# Side-chain replacements in a nanobody directed at ribosomal protein uL30

Target, large ribosomal subunit protein uL30: MEGVEEKKKEVPAVPETLKKKRRNFAELKIKRLRKKFAQKMLRKARRKLIYEKAKHYHKEYRQMYRTEIRMARMARKAGNFYVPAEPKLAFVIRIRGINGVSPKVRKVLQLLRLRQIFNGTFVKLNKASINMLRIVEPYIAWGYPNLKSVNELIYKRGYGKINKKRIALTDNALIARSLGKYGIICMEDLIHEIYTVGKRFKEANNFLWPFKLSSPRGGMKKKTTHFVEGGDAGNREDQINRLIRRMN

Starting nanobody, numbered sequentially along the chain: QVQLVESGGGLVQPGGSLRLSCAASGFTLSLNTLGWFRQDPGKEREFVAALAFADGSTAYADSVKGRFTISRDNAKNTLYLQMNNPKPEDTAVYYCARSRSLRVYYSPGEYDYWGQGTQVTVSS

A model of the two together, with the target as the first chain:
Amino acid sequence: MEGVEEKKKEVPAVPETLKKKRRNFAELKIKRLRKKFAQKMLRKARRKLIYEKAKHYHKEYRQMYRTEIRMARMARKAGNFYVPAEPKLAFVIRIRGINGVSPKVRKVLQLLRLRQIFNGTFVKLNKASINMLRIVEPYIAWGYPNLKSVNELIYKRGYGKINKKRIALTDNALIARSLGKYGIICMEDLIHEIYTVGKRFKEANNFLWPFKLSSPRGGMKKKTTHFVEGGDAGNREDQINRLIRRMN
Amino acid sequence: QVQLVESGGGLVQPGGSLRLSCAASGFTLSLNTLGWFRQDPGKEREFVAALAFADGSTAYADSVKGRFTISRDNAKNTLYLQMNNPKPEDTAVYYCARSRSLRVYYSPGEYDYWGQGTQVTVSS
Repeated sequence: MEGVEEKKKEVPAVPETLKKKRRNFAELKIKRLRKKFAQKMLRKARRKLIYEKAKHYHKEYRQMYRTEIRMARMARKAGNFYVPAEPKLAFVIRIRGINGVSPKVRKVLQLLRLRQIFNGTFVKLNKASINMLRIVEPYIAWGYPNLKSVNELIYKRGYGKINKKRIALTDNALIARSLGKYGIICMEDLIHEIYTVGKRFKEANNFLWPFKLSSPRGGMKKKTTHFVEGGDAGNREDQINRLIRRMN
Repeated sequence: QVQLVESGGGLVQPGGSLRLSCAASGFTLSLNTLGWFRQDPGKEREFVAALAFADGSTAYADSVKGRFTISRDNAKNTLYLQMNNPKPEDTAVYYCARSRSLRVYYSPGEYDYWGQGTQVTVSS
């Protein structure tokens, strides 16, 4: 009878099975917590990097402004005529619709990605793009956007081309996935690349969906006449920033 | 600040020559058009010649075509009007003007900045 009582040993399968489930759950919990902590640290490091980039850009923008003012003052004191640096960046707004547009003008507007009235795009100024602007000049209002205008356009109306879709730029991750290979990981990097016309301007600008602006508050005077004659067409230089404010 | 300063005016005899200069400052010439206009007292300003800096295209009034030549010196930021074989009817105050357009326009209304002018007198 003693050997039979020894056979009534507790069955280890039931307690062992429960112990195994508890270990697996604990291991999964620890793995989940480690992943959560790693992601938290990555997010924290990314936020710090973005903050330092923005701080650096602010100093850069301030220095650019101070240098321009200093150079203008030095030239004037030396009795020389001041000539500002050639603009590198334009913002171009389509102000005339599709009726009566010649094939040549239509093709250039398409190349500028101005397919609808009140679409707006940034353009790097060079010989080729200036020739395009000349062809379409009666159909556009354009000029030299300042930092405030670039910033406000991208923050308020900035959309990216992501998987062939128009996606609002609500999260820096959207920018980083598409442009991270060029060192553009946040909104501030994107604004800087556009404003300064950097090495990756083409890639950054192609990522940006053409801006869809509202009709200008206070209306347009005459769409078919050049700005100098009291119309709205043509180069407005720095006054494009007033028009942007009315349409953004 | 945009400034246009004309120089080189004066008295010239018919068949002679005179060269007007327009020194520009405060804007980028490469994206603008500079033009020469002239005005008799009591009359409207008349187009003489213009140069669009973006593509180098020029235009001349029919009355000066073949006699006047417009040119530029980018290093000096200066526009020139070479007046060859001037006639008494070319006597006027000559103005340099700037347009923000990439194209040449003939109407004075397309020009937003004007110099003070320089007198050219062709003796008869």

All structures and effects on binding were computed, and none was tested experimentally.

## CDR3 contacts and CDR1 position 30

The first variant combined S101N, S107N and E110H in CDR3. S101 had formed a hydrogen bond with target E137, S107 had grazed target E229, and E110 had rested against that same acid despite their like charges. The variant showed much poorer predicted binding than the starting design, which remained the current lead. No reliable complex was obtained. Disturbing the bond to E137 may have outweighed any relief of charge repulsion.

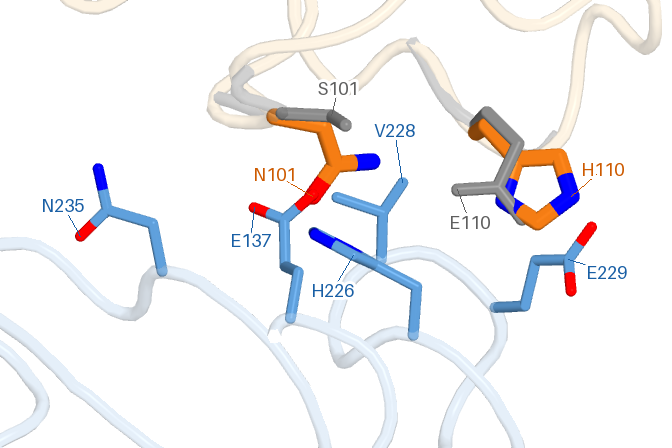
E110H and S101N overlaid on the earlier pose near target E137 and E229, with old side chains gray, new ones orange and target residues blue. Each close-up shows one of several predicted models, with close polar atoms joined by dashes; the text counts only contacts that most of the models share.

S30R replaced a CDR1 serine hydrogen-bonded to target E86, and L102T a CDR3 leucine nestled among target I130, L133, R134 and W142, its backbone bonded to E137. The binder with both was predicted to be a far weaker hit than the current lead. It could not be placed with confidence, plausibly because small, polar threonine suited this largely hydrophobic patch poorly.

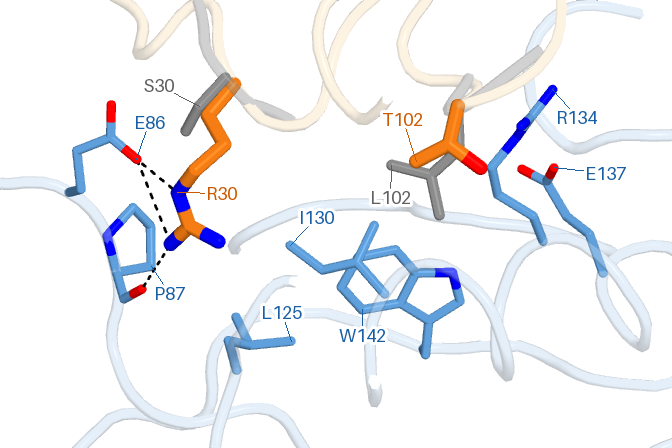
L102T and S30R with target E86, I130, R134 and W142.

R98I and Y111H altered CDR3, where R98 had formed a salt bridge with target E237 and Y111 had brushed target V228. The variant's predicted affinity decreased sharply. Its binding mode was uncertain, but isoleucine cannot pair with a carboxylate, making the lost bridge a likely contributor.

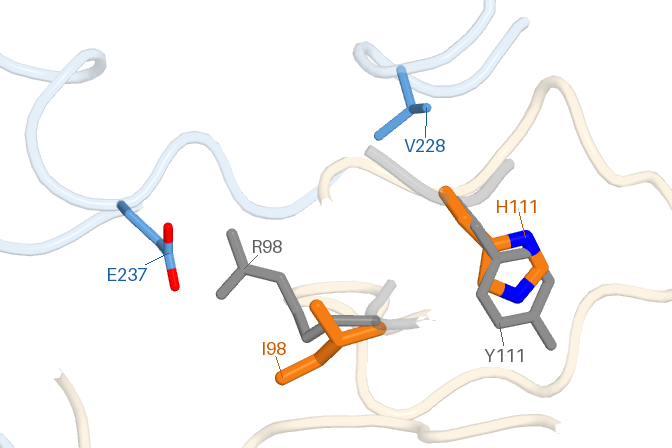
R98I and Y111H overlaid on the earlier pose beside target V228 and E237.

S30R was next combined with G56D in CDR2 and G109E in CDR3. Whereas S30 had bonded to target E86, G56 had lacked a steady partner and G109 had only skimmed target V228 and E229. The combination helped predicted binding, and it became the current lead. R30 formed a salt bridge with target E86 and reached I130, and binder T28 gained contact with target V83. Neither new acid added contacts, so the charge pair seemed the likeliest benefit, although it was not isolated. This also pointed to L102T as the earlier liability.

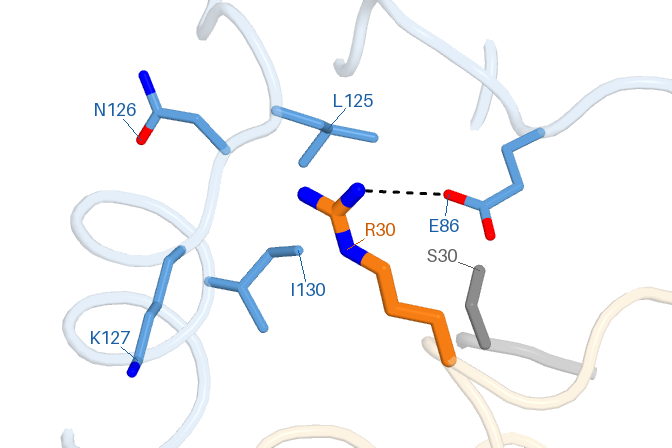
S30R with target E86, K127 and I130.

## CDR1 and the hydrophobic patch

T28A removed a CDR1 threonine lying against target V83 and E86, while E110P removed a glutamate touching target H226 and close to E229. The variant showed much poorer modeled binding than the current lead. A28 kept only target E86, and P110 met target V228. Binder R100 gained a hydrogen bond to the target R236 backbone, but binder G26 lost its backbone bond to target Y82, and V5 left target F81. Either the smaller side chain or proline's backbone constraint could have unsettled the loops.

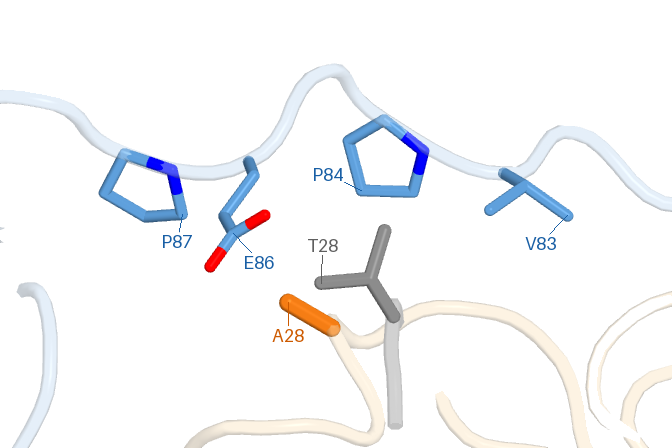
T28A with target V83, P84, E86 and P87.

F27M, L31V and L102W changed nonpolar residues in CDR1 and CDR3. F27 had lightly touched target Y82 through P84, L31 had lain against target P87, I130 and Y144, and L102 had occupied the patch around target L133 and W142. This binder was a far weaker predicted hit than the current lead. No dependable pose emerged. Valine may have been too short or tryptophan too bulky, and a role for methionine was not excluded.

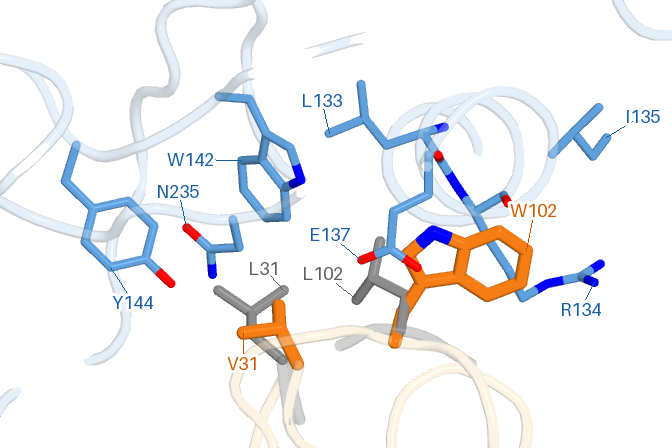
L102W and L31V overlaid on the earlier pose near target L133, W142 and Y144.

F27W enlarged the ring bordering target Y82 through P84, and Y105Q removed a CDR3 ring resting on target H226. The variant's computed affinity increased, and it became the current lead. W27 only grazed target V83, and Q105 had no persistent partner. Binder V5, G26 and N77 also lost interactions with target F81, Y82 and V83, respectively. These contacts did not explain the gain.

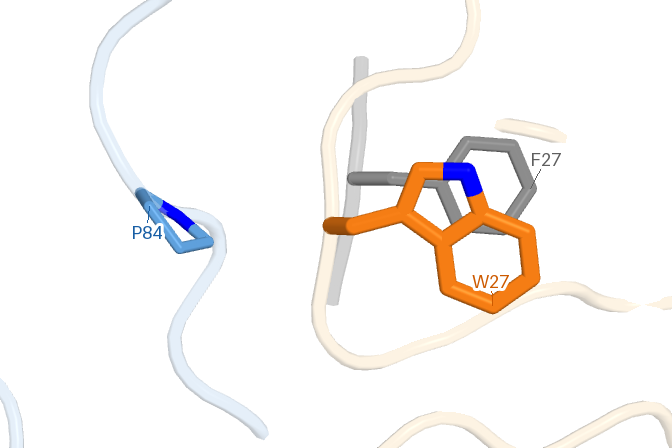
F27W beside target P84.

R30K and L102I were conservative replacements of the arginine paired with target E86 and the leucine contacting target I130, L133, R134, E137 and W142. Together they severely hurt predicted binding, and the complex could not be modeled reliably. Every replacement of L102 had accompanied a large loss, suggesting a need for leucine's particular shape, although lysine's shorter reach might also have mattered.

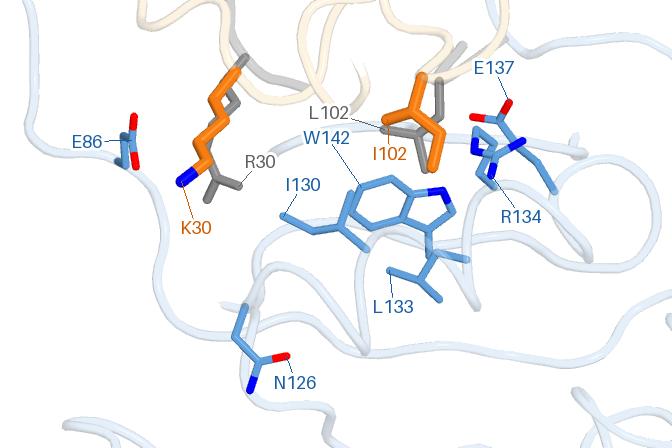
L102I and R30K with target E86, I130, L133 and W142.

## CDR3 and the target's C-terminal loop

R30D, R100G and E110Y were introduced together. R30 had paired with target E86, and R100 in CDR3 had lain along target N235 and E237, bonding to the N235 backbone. E110 had no steady contact in the current lead. The variant showed far poorer predicted binding and yielded no trustworthy pose. Aspartate probably faced repulsion from target E86, while glycine would have removed contact surface and loosened CDR3.

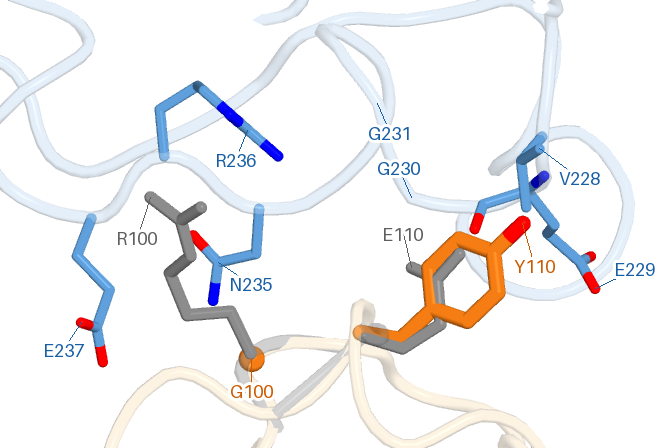
R100G and E110Y overlaid on the earlier pose near target E229, N235 and E237.

G26L, R100Q and E110M replaced a CDR1 glycine skirting target F81, Y82 and P84, the arginine along target N235 and E237, and the unengaged glutamate. The resulting binder was a weaker predicted hit than the current lead. L26 found no stable partner, Q100 retained the arginine's contacts and added target V228, and M110 met target H226 and E229. Binder W27 also settled against target P84 through E86. The added contacts did not account for the loss, but removing a positive charge near target E237 might have contributed.

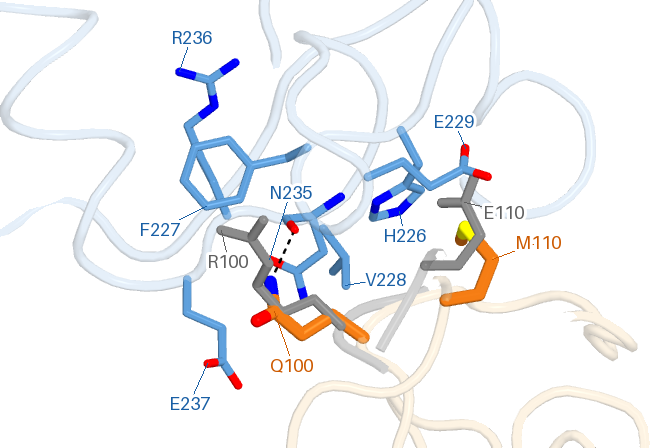
R100Q and E110M with target H226, E229, N235 and E237.

R100S shortened the same arginine beside target N235 and E237, and Q105H changed a residue without lasting contacts. The variant's predicted affinity decreased. S100 still touched both target residues and hydrogen-bonded to N235, while H105 remained unengaged. Binder T28 gained a bond to the target P84 backbone and S101 met target H226, but binder E110 approached the like-charged target E229. Neutral hydrogen bonds apparently could not substitute for arginine in this acidic region.

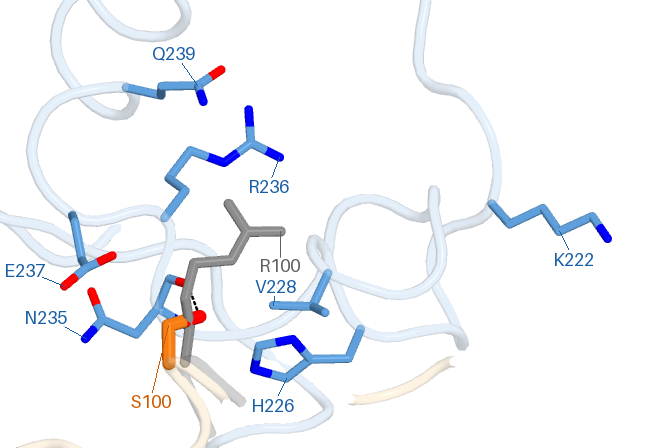
R100S with target H226, N235, R236 and E237.

## The start of CDR1 and the CDR3 flank

G26V added a side chain near target F81, Y82 and P84, which the glycine had scarcely touched. Y111F removed the hydroxyl from a CDR3 residue then lacking steady contact. The pair helped modeled binding, and this variant became the current lead. V26 and F111 only brushed target V83 and V228, respectively, but the pose shifted and binder W27 gained contact with target P84, P87 and Y144. Binder R100 lost its bond to target N235, and L102 left target I130. The benefit was probably indirect, arising from the indole's fit against proline and tyrosine rings.

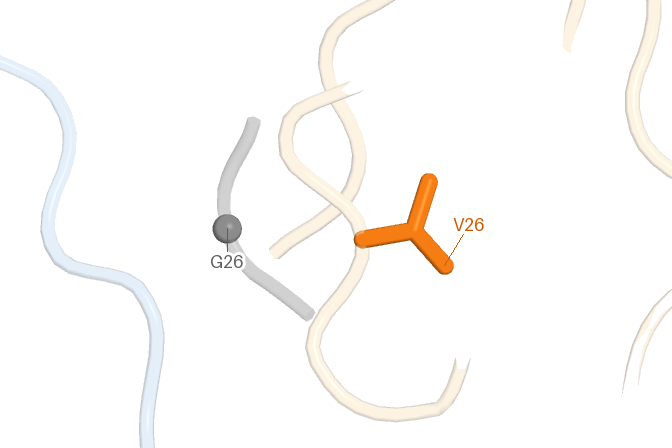
G26V, with the previous binder overlaid on the new pose.

W27F, E110P and F111Y were then combined. W27 had contacted target P84, E86, P87 and Y144, E110 had adjoined target H226 and E229, and F111 had grazed target V228. The variant showed much poorer predicted binding than the current lead. F27 merely skimmed target V83, P110 kept target E229, and Y111 stayed marginal. Binder L102 regained target I130, while R100 lost target F227. Losing the indole contacts was a plausible cost, as was proline, which had accompanied a large loss before.

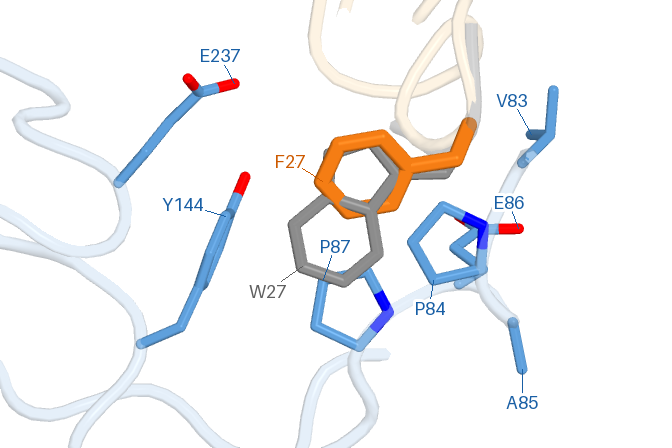
W27F with target V83, P84, P87 and Y144.

L31V shortened a leucine seated against target I130, W142 and Y144. It came with A54M in CDR2 and F111I, at positions lightly touching target I130 and V228, respectively. This binder was predicted to be a far weaker hit than the current lead, and its placement was unresolved. Both variants containing L31V fared badly, consistent with a need for leucine's reach, though crowding by methionine was also possible.

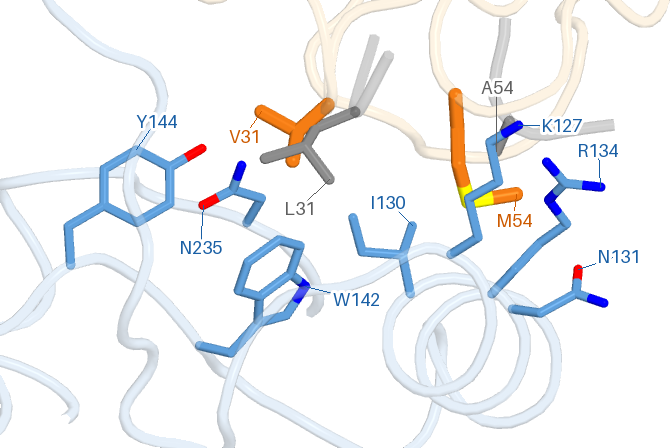
L31V and A54M with target I130, R134, W142 and Y144.

T28H, R100H and S107N spanned CDR1 and CDR3. T28 had touched target P87 and Y144 and hydrogen-bonded to E237, R100 had lain along target F227, N235 and E237, and S107 had grazed target E229. The variant's computed affinity decreased markedly. H28 contacted target E86, P87 and Y144 without the E237 bond, H100 bonded to the target N235 backbone but lost F227, and N107 was unengaged. Binder W27 lost target P87 and Y144, and L31 lost target W142. Histidine may have displaced CDR1 at position 28 and supplied too little charge at position 100.

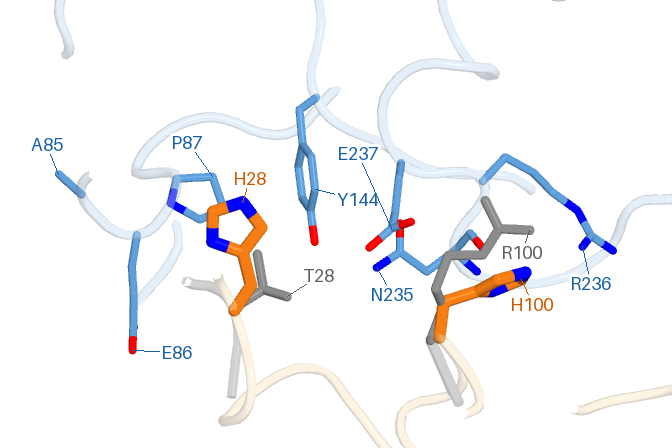
R100H and T28H with target P87, Y144, N235 and E237.

W27F was paired with S107R, replacing the indole against target P84, E86, P87 and Y144 and the serine at the edge of target E229. The pair hurt predicted binding relative to the current lead. R107 formed a salt bridge with target E229, but F27 made only glancing contact with target V83. The new charge pair seemingly failed to compensate for the smaller ring.

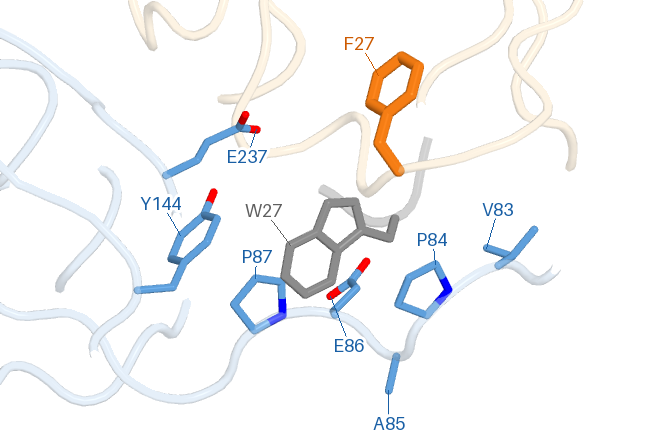
W27F alongside target P84, E86, P87 and Y144.

V26G and S107R changed residues in faint contact with target V83 and E229, respectively. The variant showed poorer predicted binding than the current lead. G26 skimmed target F81 through P84, and R107 had no stable partner. Binder T28 gained target E86, but W27 lost target P84, P87 and Y144. This suggested that V26 helped position the tryptophan, although a cost from S107R could not be excluded.

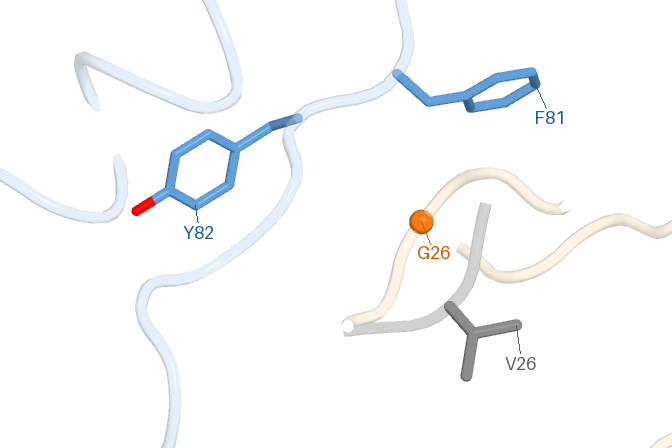
V26G near target F81 and Y82, with the previous binder overlaid on the new pose.

## The assembled interface

The best design carried G26V, F27W, S30R, G56D, Y105Q, G109E and Y111F. It had a confidently modeled interface and was predicted to bind far better than the starting nanobody.

Final sequence: QVQLVESGGGLVQPGGSLRLSCAASVWTLRLNTLGWFRQDPGKEREFVAALAFADDSTAYADSVKGRFTISRDNAKNTLYLQMNNPKPEDTAVYYCARSRSLRVQYSPEEFDYWGQGTQVTVSS

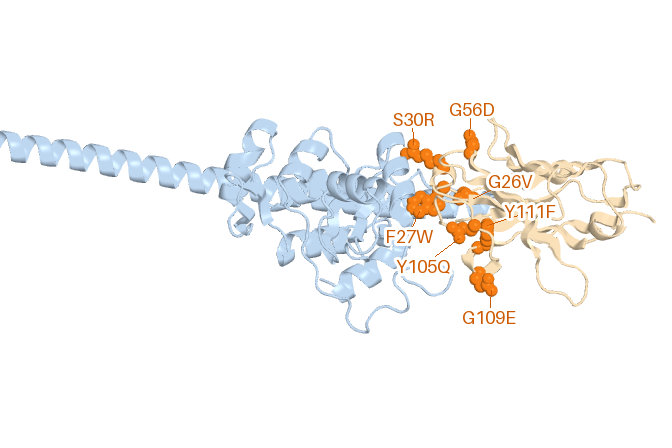
The final complex, with the target pale blue, the binder pale orange and side chains differing from the start as orange spheres.

Because replacements always came in groups, preferences at individual positions remained inferences. In CDR1, the predictions favored valine at 26 beside tryptophan at 27, whose broad ring covered target P84, P87 and Y144. They also favored a small hydrogen-bonding threonine at 28 and arginine at 30 opposite target E86. Leucines at binder positions 31 and 102 suited the hydrophobic surface around target I130, L133 and W142.

Around these, the predictions favored arginines at binder positions 98 and 100 near target E237, and serine at 101 bonded to target E137. Binder D55 paired with target R134, and binder R103 bonded to the neighboring target backbone, but neither was varied.

The predictions disfavored variants that reshaped either leucine, shrank W27, removed the arginines facing target acids, or placed proline at 110. Extra contacts at the rim did not rescue such variants.